The binder covers a patch of helix and adjoining loops on an archaeal glutaredoxin family protein, where leucines and a proline lie among charged side chains. The binder is a nanobody, a single antibody domain whose framework carries three variable loops, CDR1, CDR2 and CDR3. All structures and outcomes here are computed predictions, untested by experiment.

Target sequence: MELFEKVEGSKDDHKVKLYALSTCPWCKKTKKLLESLDVQYYYIDLDTATEEKKNEVRDELLELNPSGNVPTIIIDEGDEIIVGFKEEKIKEILED

Starting nanobody: EVQLVESGGGLVQAGGSLRLSCVASGIIVEDEAIAWYRQPPGNERDWVATILGEKIWYADSVKGRFTVSRDNAKNTLYLQMNSLEPEDTATYYCWDLGFNIWGQGTLVTVSS

Computed backbone of the complex, before any changes:
């Protein structure tokens, strides 16, 4: 997880990874939702990451979501994959 | 400055073929994850294909008809479109994931 930025939250029973772009409005909404739910999560903004970070995480993102579209949330090493801003799905999995 | 420029669009009859080009500057296409997207008239952009290194992914709707290739010497990505159908009519874009850069697009019109 050294490649991702950690956001602290009291709900840490899931490993939550967010693939994002810093300028993406839906990615910003996703971050705000996770924080409002007090979920511990990790994110990377691919548009501001170093080339080394981008290279390592791009393979994982594209194997799981070949469109490369963001936001993409990977939960518990792939048990759940959420592409796009899916508020109801995020709450279903991560709220409580 | 990073730029992507699509070309090769035009009018083609159903069953025909067309090759699109995506010429890059300010990046090396071999090192980037680059996708082709298309936007049919009056509709949202649809994902078509992605290339990263030696890996290529295709949308189900184009598998077996479209092929992505890369010419590293020309810093250019290609989309070979075969067995074209009127439903393939769209403006085609290339997109660089890492820099979040879109080309201006090239229009493909497939007539019956």
């Amino acid at each position: 997880m050294e490649l991702f930025e950690k956001v602290e939250g009291s709900k840490d029973d899931h490993k939550v990874k967010l693939y994002a772009l810093s300028t993406c409005p839906w990615c910003k909404k996703t971050k705000k939702l996770l924080e409002s739910l007090d979920v511990q999560y990790y994110y990377i903004d691919l548009d501001t990451a170093t080339e080394e970070k981008k290279n390592e995480v791009r393979d994982e993102l594209l194997e799981l979501n070949p469109s490369g579209n963001v936001p993409t949330i990977i939960i518990d090493e792939g048990d759940e994959i959420i592409v796009g801003f899916k508020e109801e799905k995020i709450k279903e999995i991560l709220e409580d | 400055e990073v730029q992507l420029v699509e070309s090769g669009g035009g009018l083609v009859q159903a069953g025909g073929s067309l090759r699109l080009s995506c010429v890059a500057s300010g990046i090396i296409v071999e090192d980037e994850a680059i996708a082709w997207y298309r936007q049919p008239p009056g509709n949202e952009r649809d994902w078509v294909a992605t290339i990263l290194g030696e890996k290529i992914w295709y949308a189900d709707s184009v598998k077996g008809r479209f092929t992505v290739s890369r010419d590293n010497a020309k810093n250019t990505l290609y989309l070979q479109m075969n067995s074209l159908e009127p439903e393939d009519t769209a403006t085609y874009y290339c997109w660089d994931l890492g820099f979040n850069i879109w080309g201006q697009g090239t229009l493909v019109t497939v007539s019956s």

Residues are numbered sequentially along each chain, without an antibody numbering scheme. Each variant is made from the best design so far, called the parent, and compared with it.

## Variant 1: positions 31 and 52

With lysine in place of Asp31 in CDR1 and serine in place of Leu52 in CDR2, affinity for the target will probably increase. Position 31 keeps its backbone hydrogen bond to the target's Arg58. Leu52 lies against the target's Arg58, Asp59 and Leu62, whereas the smaller serine only grazes them, and the binder's Ala33 now meets Arg58. Less bulk may let the loops settle closer, and lysine may suit the acidic surroundings, but neither replacement can be credited alone. This variant becomes the parent.

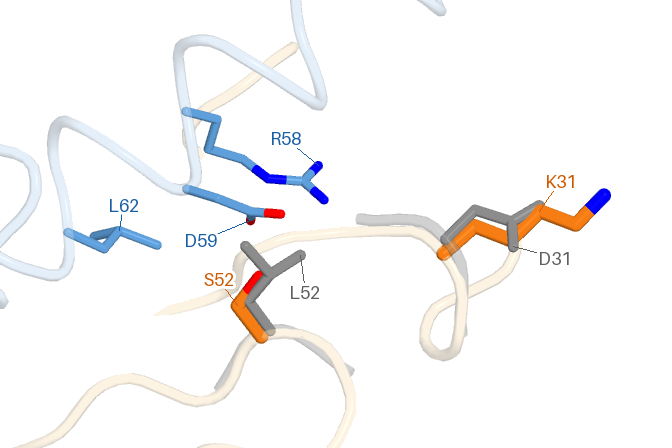
Lysine in place of Asp31 and serine in place of Leu52 near the target's Arg58, Asp59 and Leu62, with old side chains gray, new ones orange and target residues blue. These views use one predicted model apiece and draw its polar contacts as dashes; a bond that most other predictions lack is treated as absent in the text.

## Variant 2: positions 33 and 57

When glutamine is put in place of Ala33 in CDR1 and leucine in place of Trp57 in CDR2, predicted binding weakens sharply. In the parent, Ala33 rests on the target's Arg58, and Trp57 covers its Leu62 and Pro66. The variant cannot be placed reliably on the target, so crowding at 33 and loss of the broad ring at 57 are only possible explanations. The parent stays.

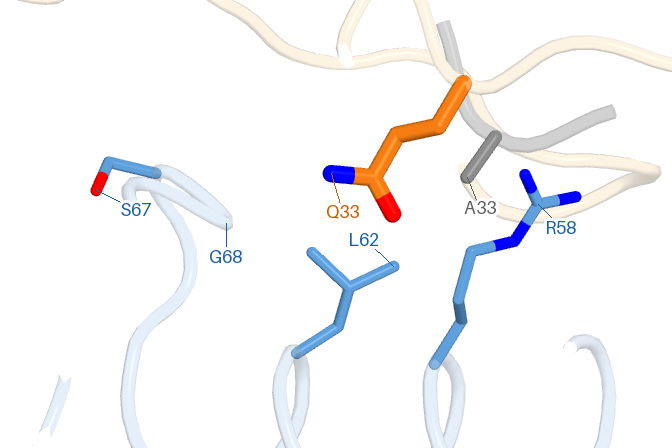
Glutamine in place of Ala33, with the target's Arg58, Leu62, Ser67 and Gly68.

## Variant 3: positions 33 and 52

The variant with threonine in place of Ala33 and glutamate in place of Ser52 has lower predicted affinity than the parent. Both new side chains press on the target's Arg58 and Leu62, but Glu52 also brings its negative charge close to the target's Asp59. Repulsion or crowding could outweigh the added packing. Neither replacement is kept.

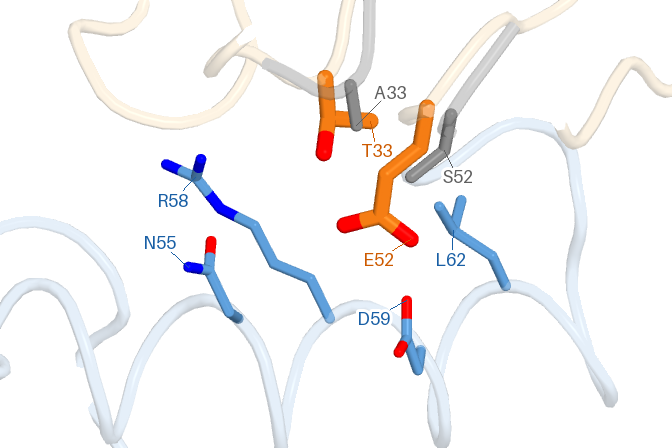
Threonine in place of Ala33 and glutamate in place of Ser52, with the target's Arg58, Asp59 and Leu62.

## Variant 4: positions 31 and 33

Modelling arginine in place of Lys31 with glutamate in place of Ala33 puts the variant far below the parent. Glu33 forms a salt bridge with the target's Arg58 and reaches Leu62. Arg31, however, loses the backbone hydrogen bond to Arg58 and merely brushes the target's Glu51. A new charge pair may be poor compensation for disturbing the fit of CDR1. Both are dropped.

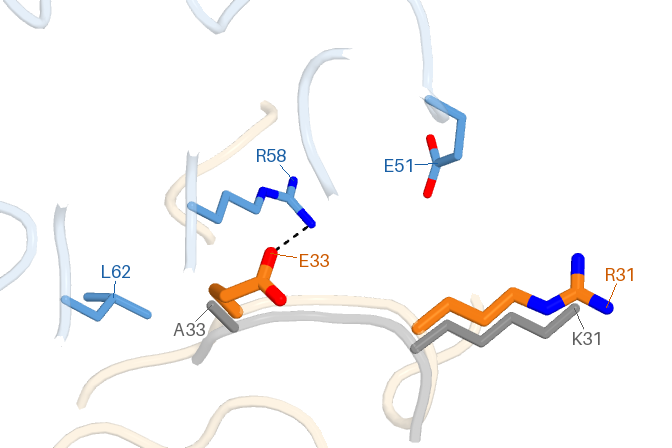
Arginine in place of Lys31 and glutamate in place of Ala33, with the target's Glu51, Arg58 and Leu62.

## Variant 5: positions 57 and 98

Given methionine in place of Trp57 and alanine in place of Gly98 in CDR3, affinity will probably decrease. Methionine still touches the target's Leu62 and Pro66. Alanine rests on the target's Lys54, which glycine scarcely reaches. The contacts alone do not explain the decline, though a flexible chain may cover this patch less well than a flat ring. The parent is unchanged.

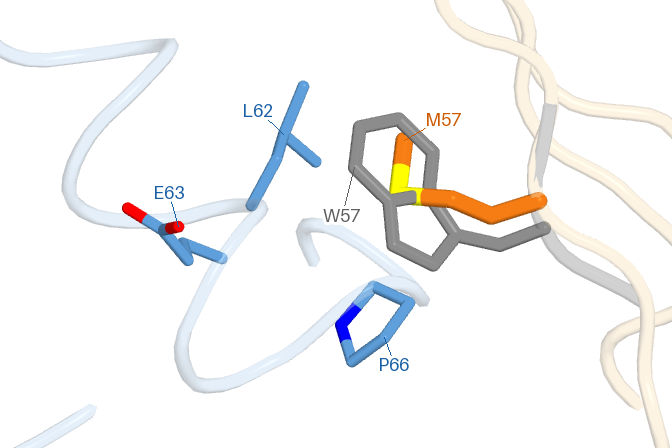
Methionine in place of Trp57, with the target's Leu62, Glu63 and Pro66.

## Variant 6: positions 32 and 97

With tyrosine in place of Glu32 in CDR1 and asparagine in place of Leu97 in CDR3, binding should weaken greatly. Tyrosine turns a like-charge encounter with the target's Glu51 into packing and a hydrogen bond. Asparagine still touches the target's Arg58, but trades leucine's packing on Gly68 for a hydrogen bond to its backbone. These contacts look reasonable, although burying a polar amide where leucine sat could be costly. The pair is discarded.

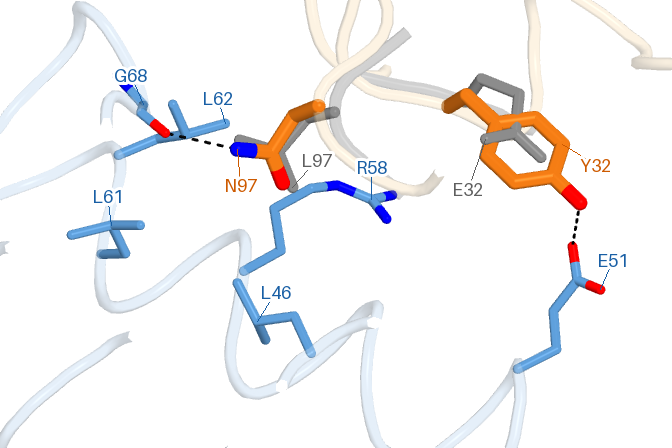
Tyrosine in place of Glu32 and asparagine in place of Leu97, with the target's Glu51, Arg58 and Gly68.

## Variant 7: position 98

For isoleucine in place of Gly98, predicted affinity is higher than the parent's. Glycine has no side chain and hardly meets the target's Leu46, Asp47 and Lys54. Isoleucine packs against all three and against Arg58, while the binder's Leu97 gives up its own contact with that arginine. The branched hydrocarbon appears to fill vacant space beside Leu46 and the nonpolar stems of lysine and arginine. This variant becomes the parent.

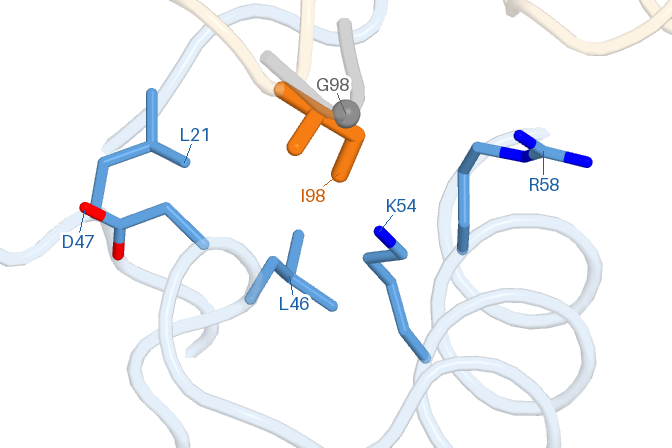
Isoleucine in place of Gly98, with the target's Leu46, Asp47, Lys54 and Arg58.

## Variant 8: positions 95 and 98

The calculation ranks leucine in place of Trp95, combined with methionine in place of Ile98, below the parent. Trp95, at the base of CDR3, lies on the target's Gly68, while leucine makes no lasting contact. Met98 retains the target's Leu46, Lys54 and Arg58 but loses Asp47, and the binder's Glu32 sits close to the like-charged Glu51 of the target. Any of these could contribute, and neither replacement is kept.

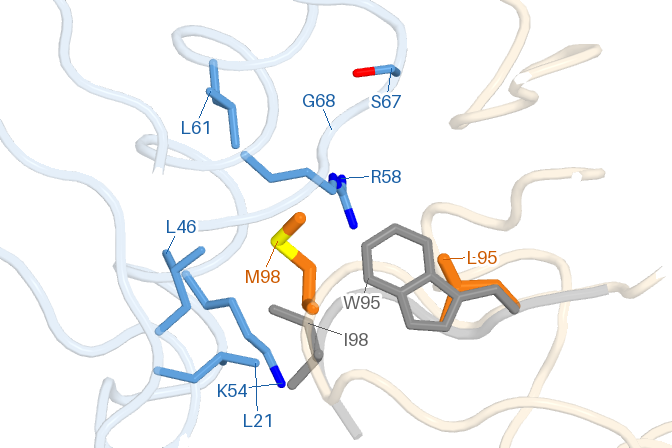
Leucine in place of Trp95 and methionine in place of Ile98, with the target's Leu46, Lys54, Arg58 and Gly68.

## Variant 9: positions 50 and 98

With arginine in place of Thr50 in CDR2 and threonine in place of Ile98, affinity will probably fall steeply. The parent's Thr50 touches the target's Leu62 and hydrogen-bonds to the backbone of Pro66. No dependable binding arrangement emerges for the variant. Arginine may be too long for that space, and threonine offers less nonpolar surface at 98, but their effects cannot be separated. The parent stands.

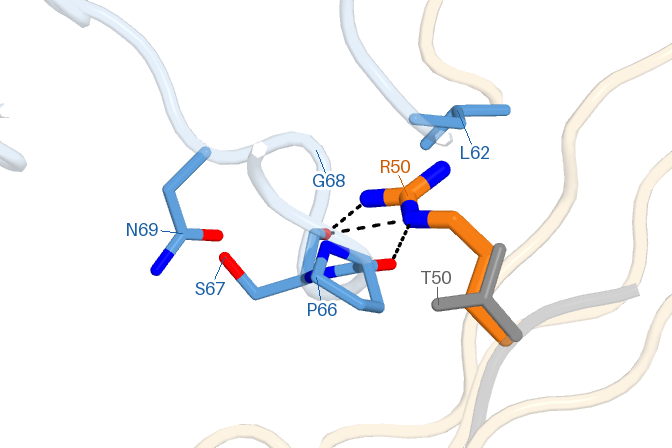
Arginine in place of Thr50, with the target's Leu62, Pro66, Ser67 and Gly68.

## Variant 10: position 95

When methionine is put in place of Trp95, the hold on the target should weaken sharply. Methionine fails to maintain the contact with the target's Gly68, and a new hydrogen bond from the binder's framework Tyr37 to the target's Asn69 does not compensate. Glycine leaves its backbone exposed, and a broad ring can probably lie against it in a way that neither methionine nor leucine matches. Trp95 stays.

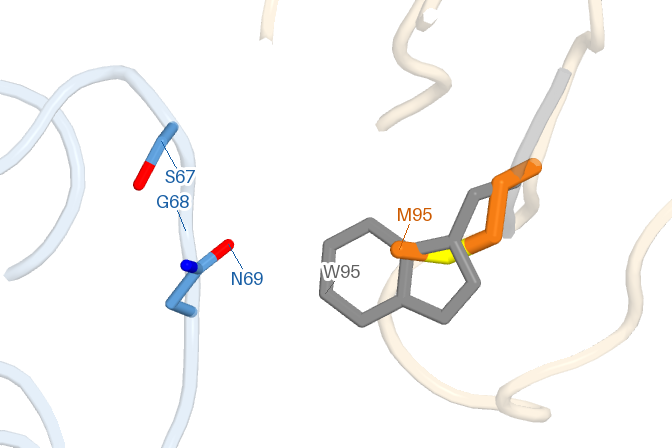
Methionine in place of Trp95, with the target's Ser67, Gly68 and Asn69.

## Variant 11: positions 98 and 100

The variant with glycine in place of Ile98 and aspartate in place of Asn100, both in CDR3, has lower predicted affinity. Position 100 touches the target's Leu21 either way. Glycine gives up most of the contact with the target's Leu46, Asp47, Lys54 and Arg58, although the binder's Leu97 returns to Arg58. This undoes the packing gained in variant 7, which is the likely cause. The parent is retained.

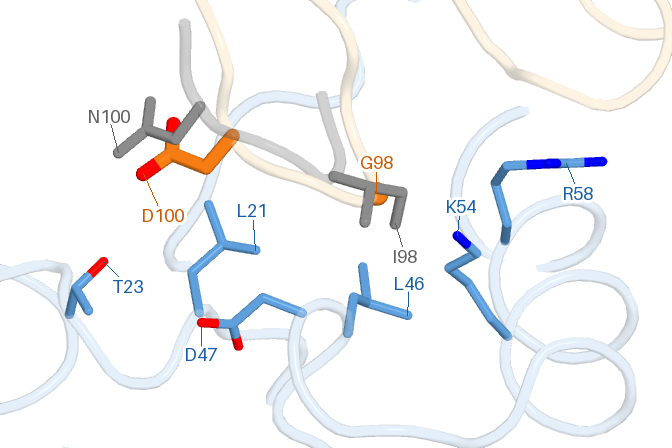
Glycine in place of Ile98 and aspartate in place of Asn100, with the target's Leu21, Leu46, Lys54 and Arg58.

## Variant 12: position 57

Modelling tyrosine in place of Trp57 puts the variant about level with the parent. Tyrosine preserves the packing on the target's Leu62 and Pro66, and adds packing and a hydrogen bond with Glu63. Either aromatic ring seems adequate, and the extra bond may gain little because it competes with water. With no clear advantage to tyrosine, Trp57 remains.

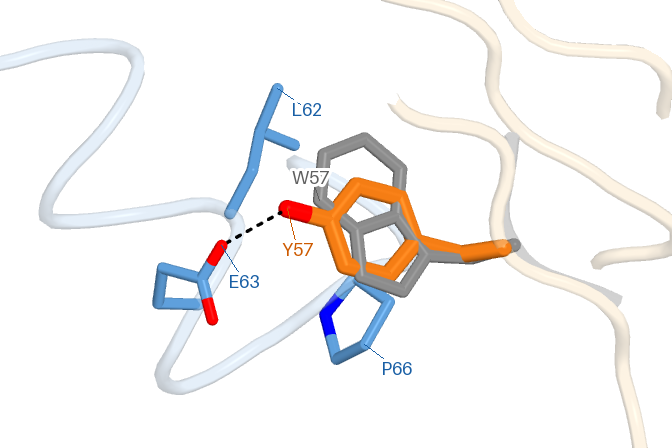
Tyrosine in place of Trp57, with the target's Leu62, Glu63 and Pro66.

## Variant 13: positions 52 and 57

Given threonine in place of both Ser52 and Trp57, affinity will probably decrease. Thr52 hydrogen-bonds to the target's Arg58 and rests on Leu62, both only grazed by serine. Thr57 keeps the target's Pro66 but no longer reaches Leu62. Shrinking the cover over this nonpolar patch is a plausible cost, though the pair alone cannot establish it. Neither is carried forward.

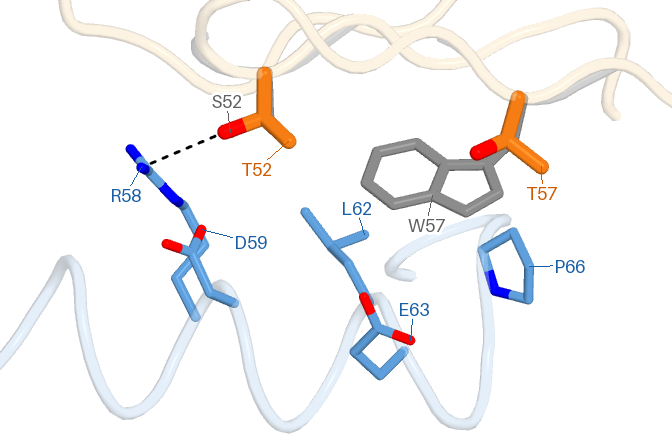
Threonine in place of both Ser52 and Trp57, with the target's Arg58, Leu62 and Pro66.

## Variant 14: position 50

With valine in place of Thr50, binding should weaken greatly. Valine has nearly the same shape and still touches the target's Leu62, but lacks the hydroxyl that bonds to the backbone of Pro66. New contacts from the binder's Tyr37 to the target's Asn69, and from Trp57 to the target's Glu63, do not make up for it. So close a comparison suggests that the hydrogen bond is important. Thr50 stays.

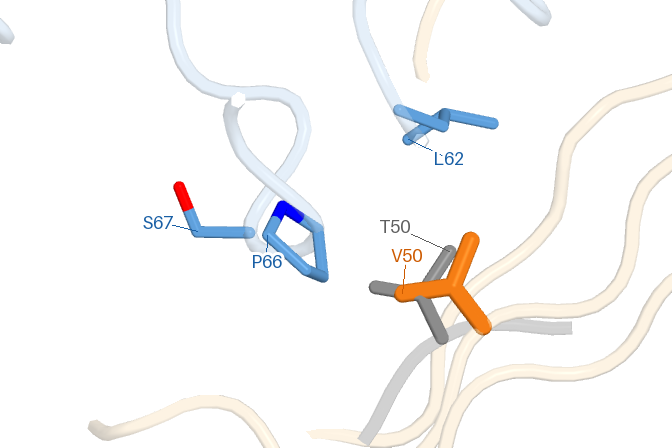
Valine in place of Thr50, with the target's Leu62, Pro66 and Ser67.

## Variant 15: position 57

For lysine in place of Trp57, predicted affinity is lower than the parent's. Lysine touches the target's Pro66 but loses Leu62, and forms no salt bridge with nearby Glu63. Together with the tyrosine result, this suggests that the site values a broad aromatic face above a complementary charge. The replacement is dropped.

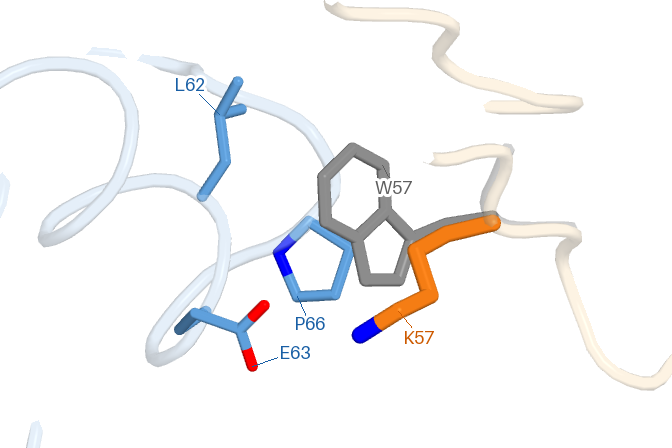
Lysine in place of Trp57, with the target's Leu62, Glu63 and Pro66.

## Variant 16: position 50

The calculation ranks tyrosine in place of Thr50 far below the parent. It yields no trustworthy placement on the target, so new contacts cannot be read. Tyrosine has a hydroxyl, but carries it at the end of a large ring, which probably cannot fit where threonine meets the target's Leu62 and Pro66. The parent is unchanged.

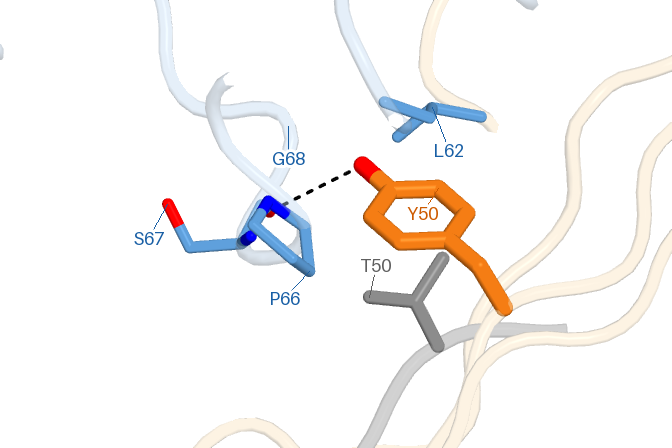
Tyrosine in place of Thr50, with the target's Leu62, Pro66, Ser67 and Gly68.

## Variant 17: position 52

With threonine in place of Ser52, affinity will probably stay about the same. Threonine again adds a hydrogen bond to the target's Arg58 and packing on Leu62, without evident benefit. Its neutrality here points to the loss of Trp57 as the trouble in variant 13. Ser52 is retained.

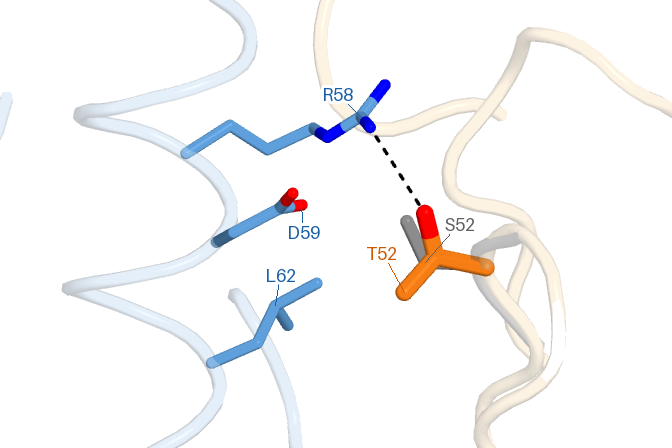
Threonine in place of Ser52, with the target's Arg58, Asp59 and Leu62.

## Variant 18: positions 33 and 52

When aspartate is put in place of Ala33 and threonine in place of Ser52, predicted binding weakens sharply. Asp33 forms a salt bridge with the target's Arg58, and Thr52 makes the same contacts as when tried alone. Yet the binder's Lys31 and Ile98 both lose Arg58, and Thr50 loses the target's Leu62. Since Thr52 alone is neutral, aspartate is the likely cause, perhaps by shifting an arginine that several binder residues share. Both are dropped.

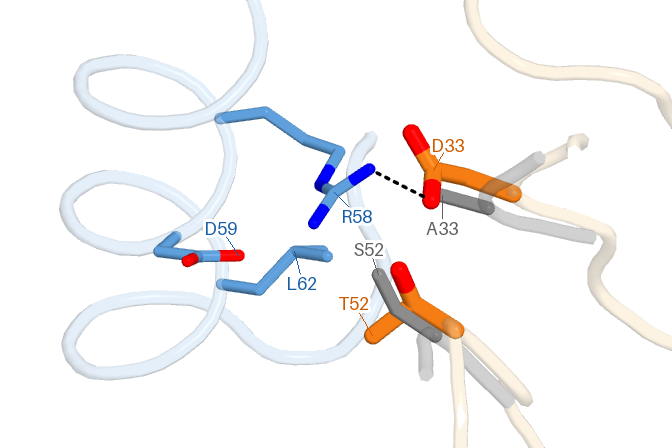
Aspartate in place of Ala33 and threonine in place of Ser52, with the target's Arg58, Asp59 and Leu62.

## Variant 19: position 100

The variant with aspartate in place of Asn100 has a predicted affinity similar to the parent's. These similarly sized side chains both touch the target's Leu21, and the added charge seems tolerated. That supports assigning the decline in variant 11 to the removal of Ile98. Asn100 remains.

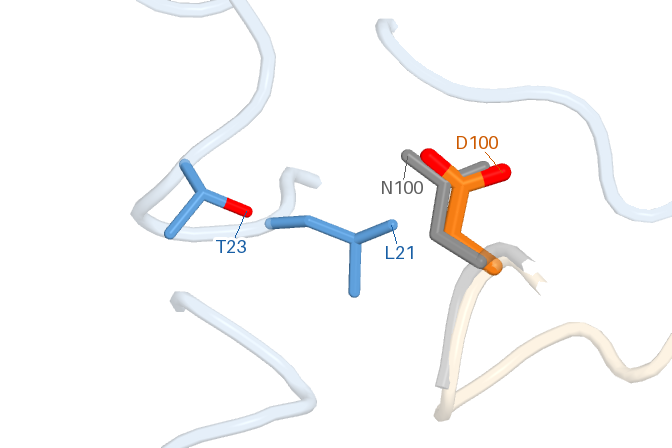
Aspartate in place of Asn100, with the target's Leu21 and Thr23.

## The resulting design and its target

The best design overall is variant 7, which differs from the start by Lys31, Ser52 and Ile98. It is predicted to bind better than the starting nanobody, with moderate confidence in the modelled interface.

Final nanobody: EVQLVESGGGLVQAGGSLRLSCVASGIIVEKEAIAWYRQPPGNERDWVATISGEKIWYADSVKGRFTVSRDNAKNTLYLQMNSLEPEDTATYYCWDLIFNIWGQGTLVTVSS

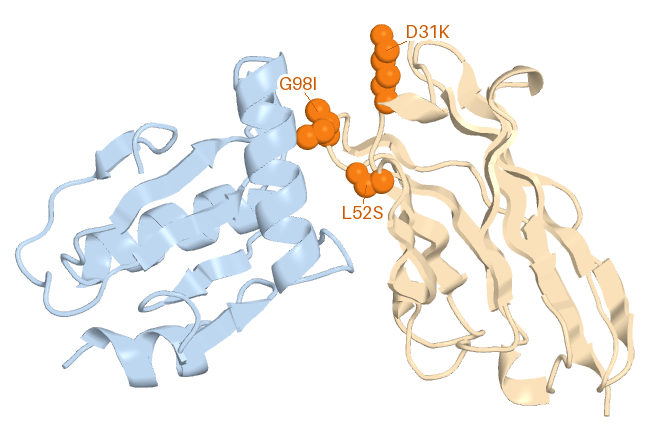
The whole final complex, with the target pale blue, the binder pale orange and the side chains that differ from the start as orange spheres.

The predictions favor a branched nonpolar side chain, isoleucine, at binder position 98, against the target's Leu46, Asp47, Lys54 and Arg58. They favor tryptophan at 95 over the target's Gly68, tryptophan or tyrosine at 57 over Leu62 and Pro66, and threonine at 50, small enough to fit and able to hydrogen-bond to the Pro66 backbone. Beside the target's Arg58, alanine suits 33 and serine or threonine suits 52, while 100 accepts asparagine or aspartate.

The evidence for binder Lys31 and Leu97 comes only from paired replacements. Three further contacts persist but are untested: binder Tyr37 with the target's Ser67 backbone, Trp47 with Pro66 and Ser67, and the salt bridge from Lys55 to Glu63.

The predictions argue against bulk or loss of the hydroxyl at 50, nonaromatic side chains at 57 and 95, and an empty site at 98. They also discourage enlarging position 33, even to make a salt bridge with the target's Arg58, since every such variant ranks below its parent.